# Nanobody variants against a bacterial BrnT family toxin

Target, a BrnT family toxin: MEIRFLYQGQHFIWNAEKAATNLLKHGISCQTACEIFFDPFVRLTEADDSGEKRAAALGLAEDWSLLFVVHLLREEDSIRIISARQATSHERKAYEEGE

Starting nanobody (VHH, 126 residues): EVQLVESGGGLVQPGGSLRLSCAASGFTISSNPMSWVRQAPGKGLEWIGRINAWAFTYYNPSLKSLVTISRDNSKNTLYLQMNSLRAEDTATYYCARGARGSPPKAEPEDIEYDYWGQGTTVTVSS

The predicted pose of the binder on its target:
Amino acid sequence: MEIRFLYQGQHFIWNAEKAATNLLKHGISCQTACEIFFDPFVRLTEADDSGEKRAAALGLAEDWSLLFVVHLLREEDSIRIISARQATSHERKAYEEGE
Amino acid sequence: EVQLVESGGGLVQPGGSLRLSCAASGFTISSNPMSWVRQAPGKGLEWIGRINAWAFTYYNPSLKSLVTISRDNSKNTLYLQMNSLRAEDTATYYCARGARGSPPKAEPEDIEYDYWGQGTTVTVSS
């Protein structure tokens, strides 16, 4: 089942079954994952060039958790959330150091 | 070395439109939050808006209807589109790069800027 979620003017979509699996595995809801896209310092890691426009975002949720969120870019102004987890210590260091 | 160079300023009549550019070198423009800021003659700095790596924009509410920030990553360039210009929009316009290591994230408007351009001057006069 596809879930459609509007957060701060941006449409997000995800599969409900996969979101439930992600929540059990990682403790992160897709609703929380959407928050990181509004972090001023969000980092966008390079997308795979498979033609699906897959990318990873590394950013702070509103509860100050640093999350790693795999997503698809869609031409229809929607972001598809694939998975979300806490950042590793290496990823946190990369986030904090920037360029 | 990091450099930001603004261009596109000039004289424009009230009600006119203008697009400013900010060419970045020495870093990838999408790797930091970027802002436009202006300073009218004899006044303090006024923040216009910012854009993050995901291209999400956030604007000064008093200016939101008049401005649009965009970015072209292939040209490493930030843009400011201004419409319906008024005499009070006469100012020097700067682009600025947000510094990492800013204060706690509880107050997002507290971003510090580590690099600024020289500015481009816009004069709105009938």

The site centers on target residues 37 to 42, where the helical Phe37 and Phe38 lead into a loop of Asp39, Pro40, Phe41 and Val42. The nanobody's CDR2 lies along this largely hydrophobic stretch, with its Asn52 hydrogen bonding to the backbone of target Phe37 and Asp39. CDR1 meets target Pro40 and Phe41, while CDR3 reaches from the same pair to target Trp64 and the toxin's C-terminal end.

Residues are numbered sequentially along each chain, not by an antibody scheme. All structures and binding outcomes here are predictions, untested by experiment. Each mutant is built on and compared with the reference, the best design so far, which at first is the starting nanobody.

## Mutant 1: Phe56 to Ile

Binder Phe56, in CDR2, rests against target Phe38. With Ile in its place the design ranks far worse, and the change is dropped. The mutant has no reliably modelled binding position, so its contacts cannot be read. The shorter, branched side chain may supply too little surface in this setting.

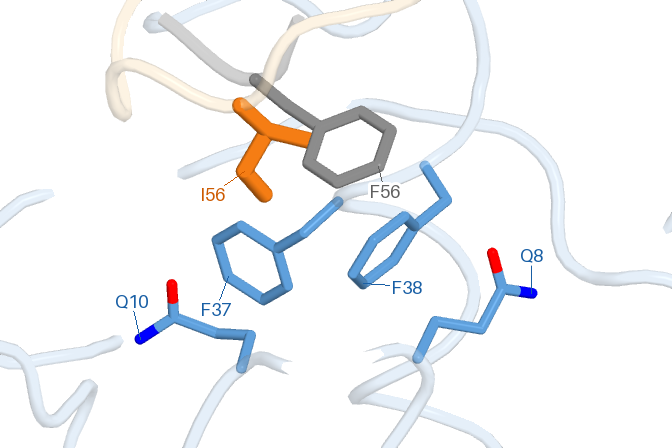
Phe56 to Ile, with the old side chain in gray, the new one in orange, and target Gln8, Gln10, Phe37 and Phe38 in blue. Each close-up shows one of several predicted models, with close polar atoms joined by dashes; the discussion ignores those that don't recur across predictions.

## Mutant 2: Pro33 to Leu

In CDR1, binder Pro33 touches target Pro40 and Phe41. The Leu mutant is a better predicted binder and becomes the reference. Leu33 meets the same two residues, and its longer side chain plausibly fits them more snugly. Elsewhere, binder Lys105 gains a hydrogen bond to the backbone of target Glu62 and binder Ile111 leaves target Pro40, so an adjustment of CDR3 may also contribute.

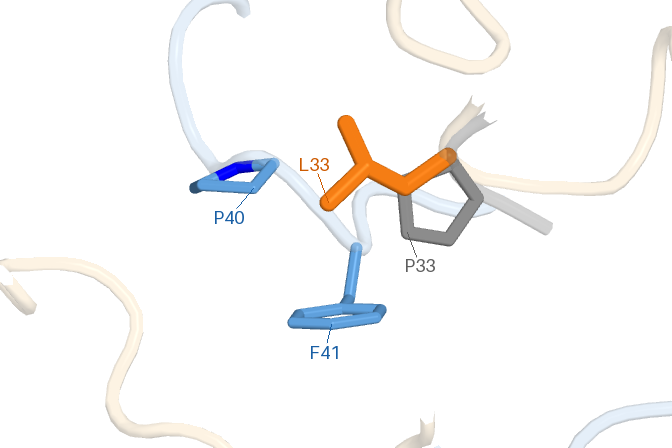
Pro33 to Leu, beside target Pro40 and Phe41.

## Mutant 3: Leu33 to Tyr

Tyr puts an aromatic ring where binder Leu33 meets target Pro40 and Phe41. The change is computed to be strongly unfavorable, and Leu stays. No dependable arrangement of the complex emerges. A likely explanation is that the large, rigid ring does not fit a space that accommodates Leu.

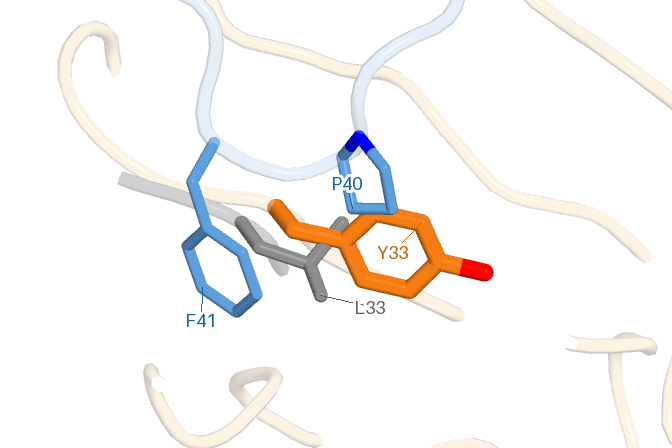
Leu33 to Tyr, with target Pro40 and Phe41.

## Mutant 4: Phe56 to Arg

This change swaps binder Phe56, the neighbor of target Phe38, for a long, positively charged side chain. The mutant underperforms badly in silico and is set aside. Its placement on the target is uncertain, but a charge would be expected to pay a steep price for shedding water beside a hydrophobic surface.

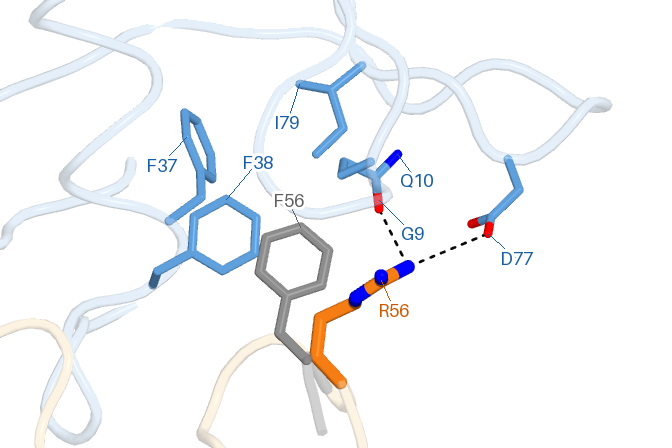
Phe56 to Arg, among target Gly9, Gln10, Phe37, Phe38, Asp77 and Ile79.

## Mutant 5: Leu33 to Val

Binder Leu33, lying against target Pro40 and Phe41, is shortened to Val. The result is a much poorer predicted binder, so the reference stands. The modelled complex is too uncertain to give contacts. Val is also hydrophobic, which suggests that reach and shape matter here: it branches right beside the backbone, whereas Leu branches one carbon farther out.

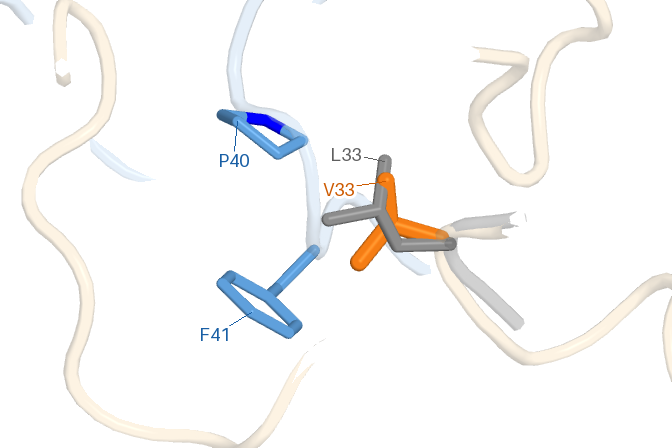
Leu33 to Val, next to target Pro40 and Phe41.

## Mutant 6: Phe56 to Leu

Leu replaces the ring of binder Phe56, which contacts target Phe38, with an aliphatic group. The mutant ranks about level with the reference and is not carried forward. Leu56 still reaches target Phe38, although binder Lys105 loses its hydrogen bond to the backbone of target Glu62. An aromatic ring therefore seems dispensable at position 56.

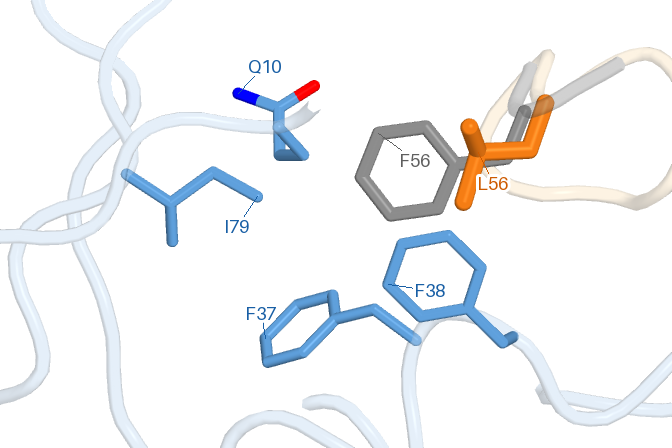
Phe56 to Leu, with target Gln10, Phe37, Phe38 and Ile79.

## Mutant 7: Arg50 to Ile

Binder Arg50, in CDR2, leans on target Pro40. The Ile mutant is predicted to bind more weakly, and Arg is kept. Ile50 makes no lasting contact with the target, and binder Arg100 loses its hydrogen bond to the backbone of target Tyr95. Arg probably serves here through its length, since it has no salt bridge to the target.

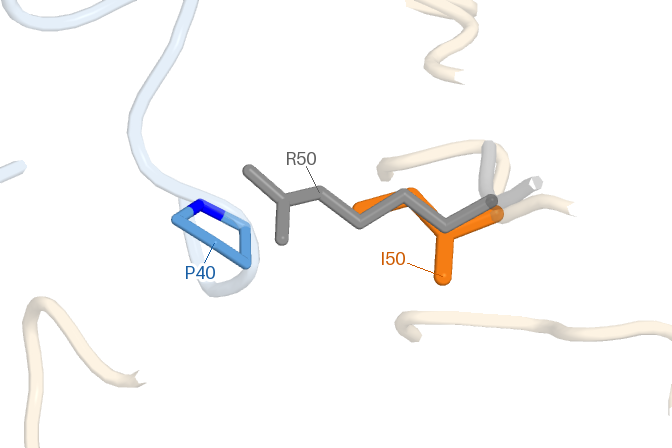
Arg50 to Ile, near target Pro40.

## Mutant 8: Pro104 to Ser

In the reference, Pro104 of the binder's CDR3 sits against target Leu60 and Trp64. Changing it to Ser is computed to be roughly neutral, and the reference keeps Pro. Ser104 holds the contact with Trp64 but not with Leu60. Neither that lost contact nor the stiffness of the proline ring appears to count for much.

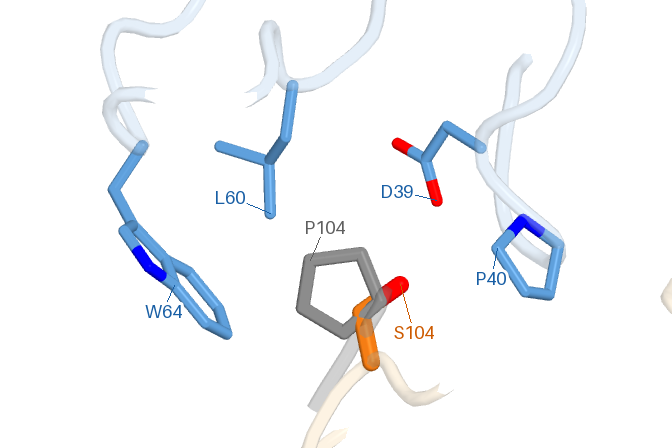
Pro104 to Ser, with target Asp39, Pro40, Leu60 and Trp64.

## Mutant 9: Asn32 to Asp

Binder Asn32, in CDR1, has no persistent partner on the target, and Asp gives it a negative charge at nearly the same size. Predicted binding is essentially unchanged, so Asn remains. Asp32 does not engage the target either, which probably explains why the charge makes so little difference.

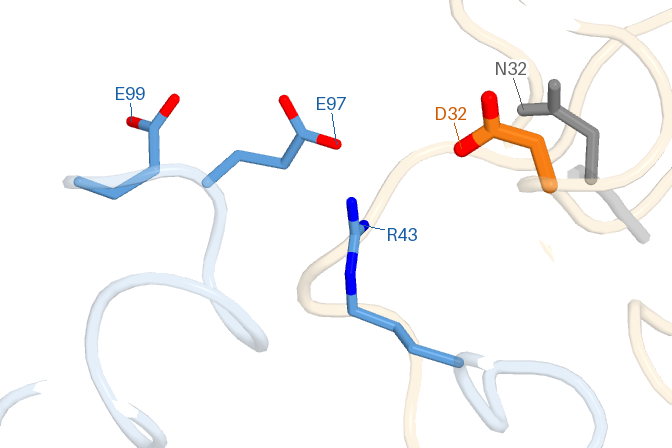
Asn32 to Asp, shown with target Arg43, Glu97 and Glu99.

## Mutant 10: Trp54 to Val

Binder Trp54 spreads from CDR2 across target Phe37, Leu44, His71, Leu73 and Ile79. With the much smaller Val, the mutant outperforms the reference by a wide margin in silico and replaces it.

Val54 keeps target Phe37 and Leu44, adds Val42, and gives up His71, Leu73 and Ile79. One reading is that the bulky indole hinders CDR2 from settling onto the central hydrophobic stretch, while a compact side chain lets it sit well. Touching more of the target does not necessarily mean fitting it better.

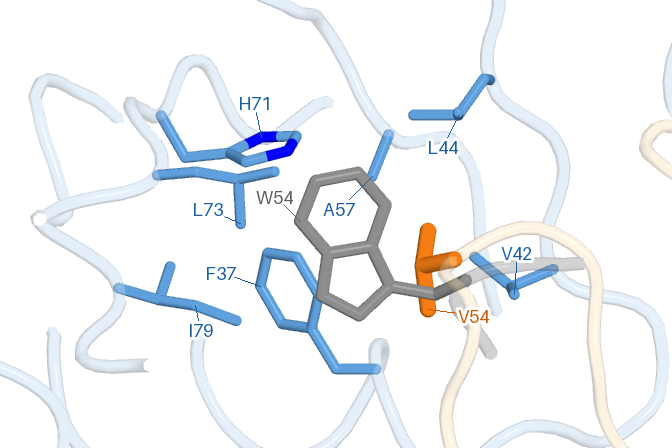
Trp54 to Val, among target Phe37, Val42, Leu44, Ala57, His71, Leu73 and Ile79.

## Mutant 11: Pro104 to Gly

Gly removes the ring with which binder Pro104 touches target Leu60 and Trp64, and it frees the backbone. The ranking hardly moves, and Pro is retained. Gly104 only grazes target Asp39, Pro40, Phe41, Leu60 and Trp64. Together with the Ser result, this suggests that the side chain at 104 contributes little.

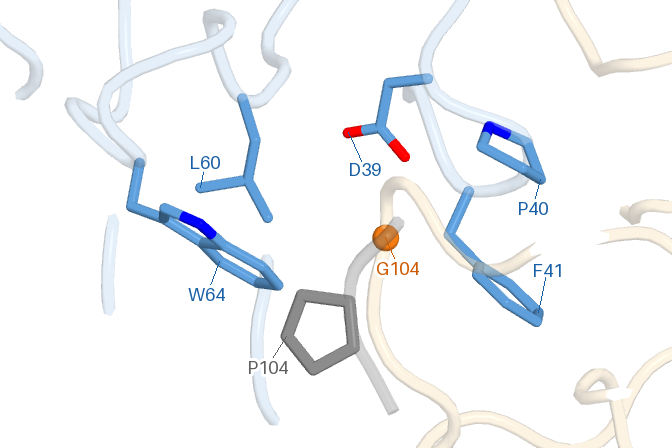
Pro104 to Gly, with target Asp39, Pro40, Phe41, Leu60 and Trp64.

## Mutant 12: Leu33 to Val, alongside Val54

Binder Leu33 still contacts target Pro40 and Phe41, and Val now replaces it in a reference that carries Val54. This mutant ranks worse, so Leu stays. Val33 touches both target residues, so the list of partners does not explain the loss, though a looser fit by the shorter side chain could. Leu is preferred to Val in both backgrounds, by a smaller margin in this one.

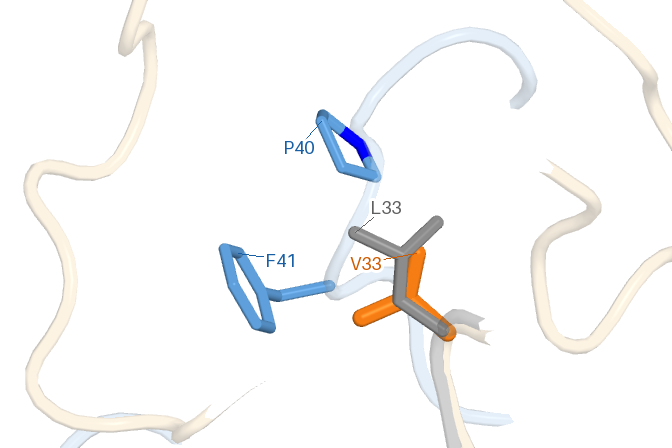
Leu33 to Val, beside target Pro40 and Phe41.

## Mutant 13: Ala99 to Val

Binder Ala99, in CDR3, only brushes target Phe41. The Val mutant is a comparable predicted binder and is not adopted. Val99 remains marginal to Phe41, but other contacts shift. Binder Arg100 gains a hydrogen bond and close contact with target Tyr95, while losing its hydrogen bond to the Phe41 backbone and its contacts with Arg43 and Gly98. Binder Ile111 also picks up target Phe41. These gains and losses may roughly cancel.

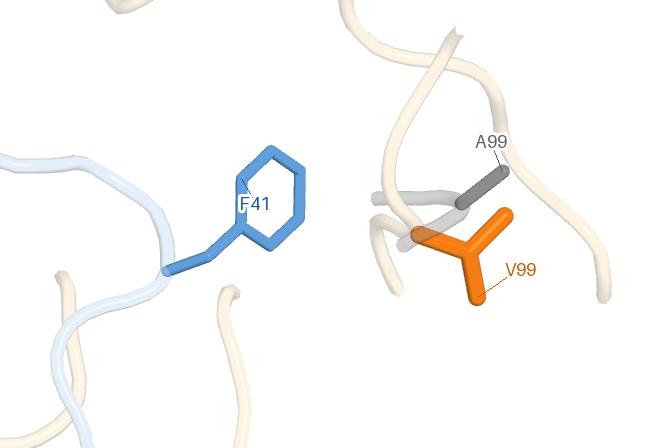
Ala99 to Val, near target Phe41.

## Mutant 14: Phe56 to Ile, alongside Leu33 and Val54

In the current reference, binder Phe56 touches target Gln10, Phe12, Phe37, Phe38 and Ile79. The Ile mutant is predicted to bind more tightly and becomes the reference. Ile56 confines itself to target Phe37 and Phe38, whose rings offer a suitable surface for a branched hydrocarbon.

The same change ranks far worse in the starting nanobody, so its effect depends on the surrounding sequence. Nearby Val54 may seat CDR2 in a way that favors a smaller residue at 56. The two backgrounds also differ at position 33, however, so the reversal cannot be assigned to Val54 alone.

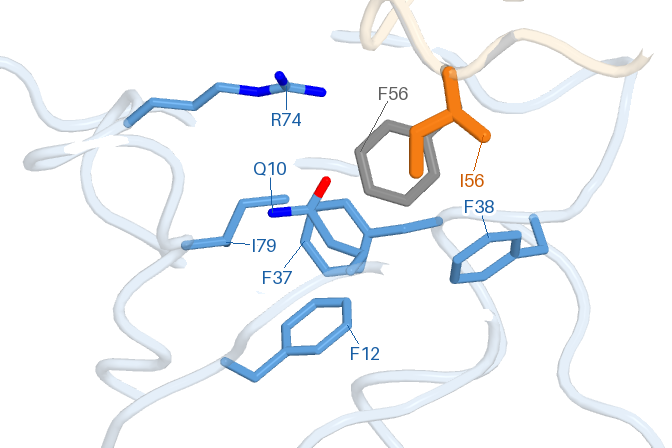
Phe56 to Ile, among target Gln10, Phe12, Phe37, Phe38, Arg74 and Ile79.

## Mutant 15: Ala53 to Arg

The small binder Ala53, in CDR2, lies against target Val42. Arg here is computed to be highly unfavorable and is not kept. Arg53 leaves Val42 and meets target Arg43, bringing two positive charges together. Binder Arg100 also loses its contacts with target Phe41 and Arg43, including the hydrogen bond to the Phe41 backbone. Repulsion and added bulk probably both disturb this part of the interface.

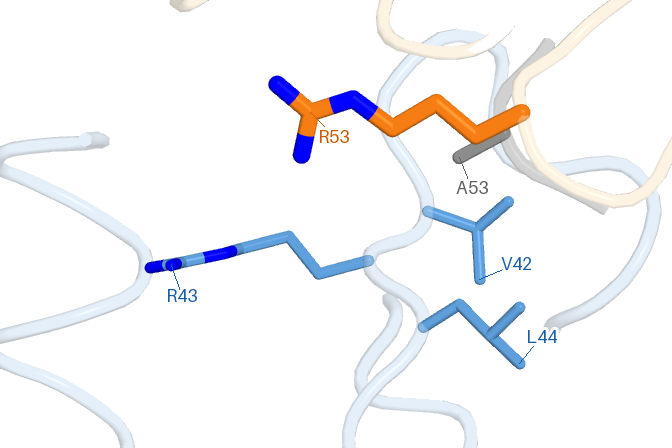
Ala53 to Arg, with target Val42, Arg43 and Leu44.

## Mutant 16: Arg100 to Ala

Binder Arg100, in CDR3, hydrogen bonds to the backbone of target Phe41 and touches Phe41, Gly98 and the similarly charged Arg43. Trimming it to Ala gives a poorer predicted binder, and the reference is unchanged. Ala100 has no consistent contact with the target. The hydrogen bond and buried surface of Arg100 seem to outweigh any repulsion from target Arg43.

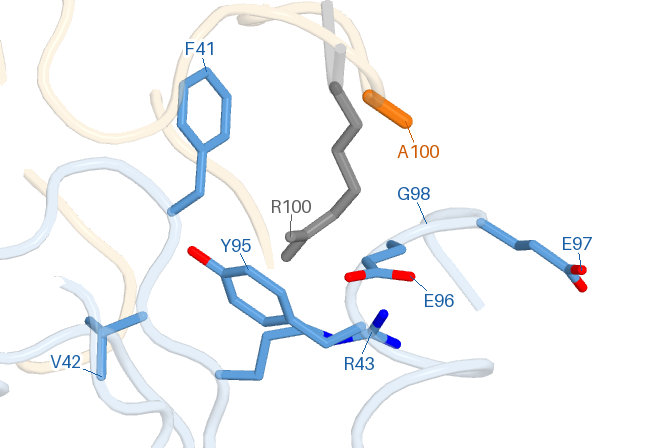
Arg100 to Ala, with target Phe41, Val42, Arg43, Tyr95, Glu96, Glu97 and Gly98.

## The final design

The best design carries three changes, Pro33 to Leu, Trp54 to Val and Phe56 to Ile. It ranks far better than the starting nanobody, and its interface is predicted with confidence.

Final sequence: EVQLVESGGGLVQPGGSLRLSCAASGFTISSNLMSWVRQAPGKGLEWIGRINAVAITYYNPSLKSLVTISRDNSKNTLYLQMNSLRAEDTATYYCARGARGSPPKAEPEDIEYDYWGQGTTVTVSS

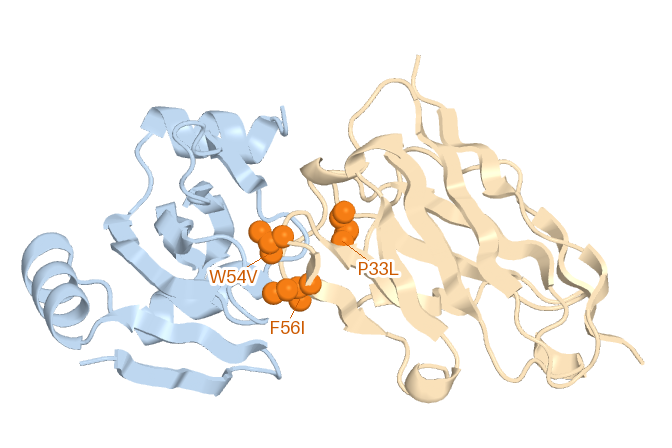
The whole final complex, with the target in pale blue, the binder in pale orange and the side chains that differ from the start as orange spheres.

## What this target wants from a binder

The predictions favor aliphatic side chains of well-matched size over the hydrophobic surface from target Phe37 to Leu44. Binder position 33 does best with Leu against target Pro40 and Phe41, and position 54 with a compact Val against target Phe37, Val42 and Leu44. Once both are present, Ile is preferred to Phe at position 56, facing target Phe37 and Phe38.

Around this core, the predictions favor keeping two long binder side chains: Arg50, which reaches target Pro40, and Arg100, which hydrogen bonds to the backbone of target Phe41. Binder Asn52 bonds to the target backbone in both the starting and final designs, though no mutant tests it. Binder positions 32, 99 and 104 tolerate the changes tried without benefiting from them.

The predictions disfavor Tyr or Val at binder position 33, the bulk of Trp at 54, and Arg either at 56, by the target's aromatic rings, or at 53, where Ala avoids a like-charge encounter with target Arg43. Overall they favor a close hydrophobic fit over sheer size, with each side chain judged in the company of its neighbors.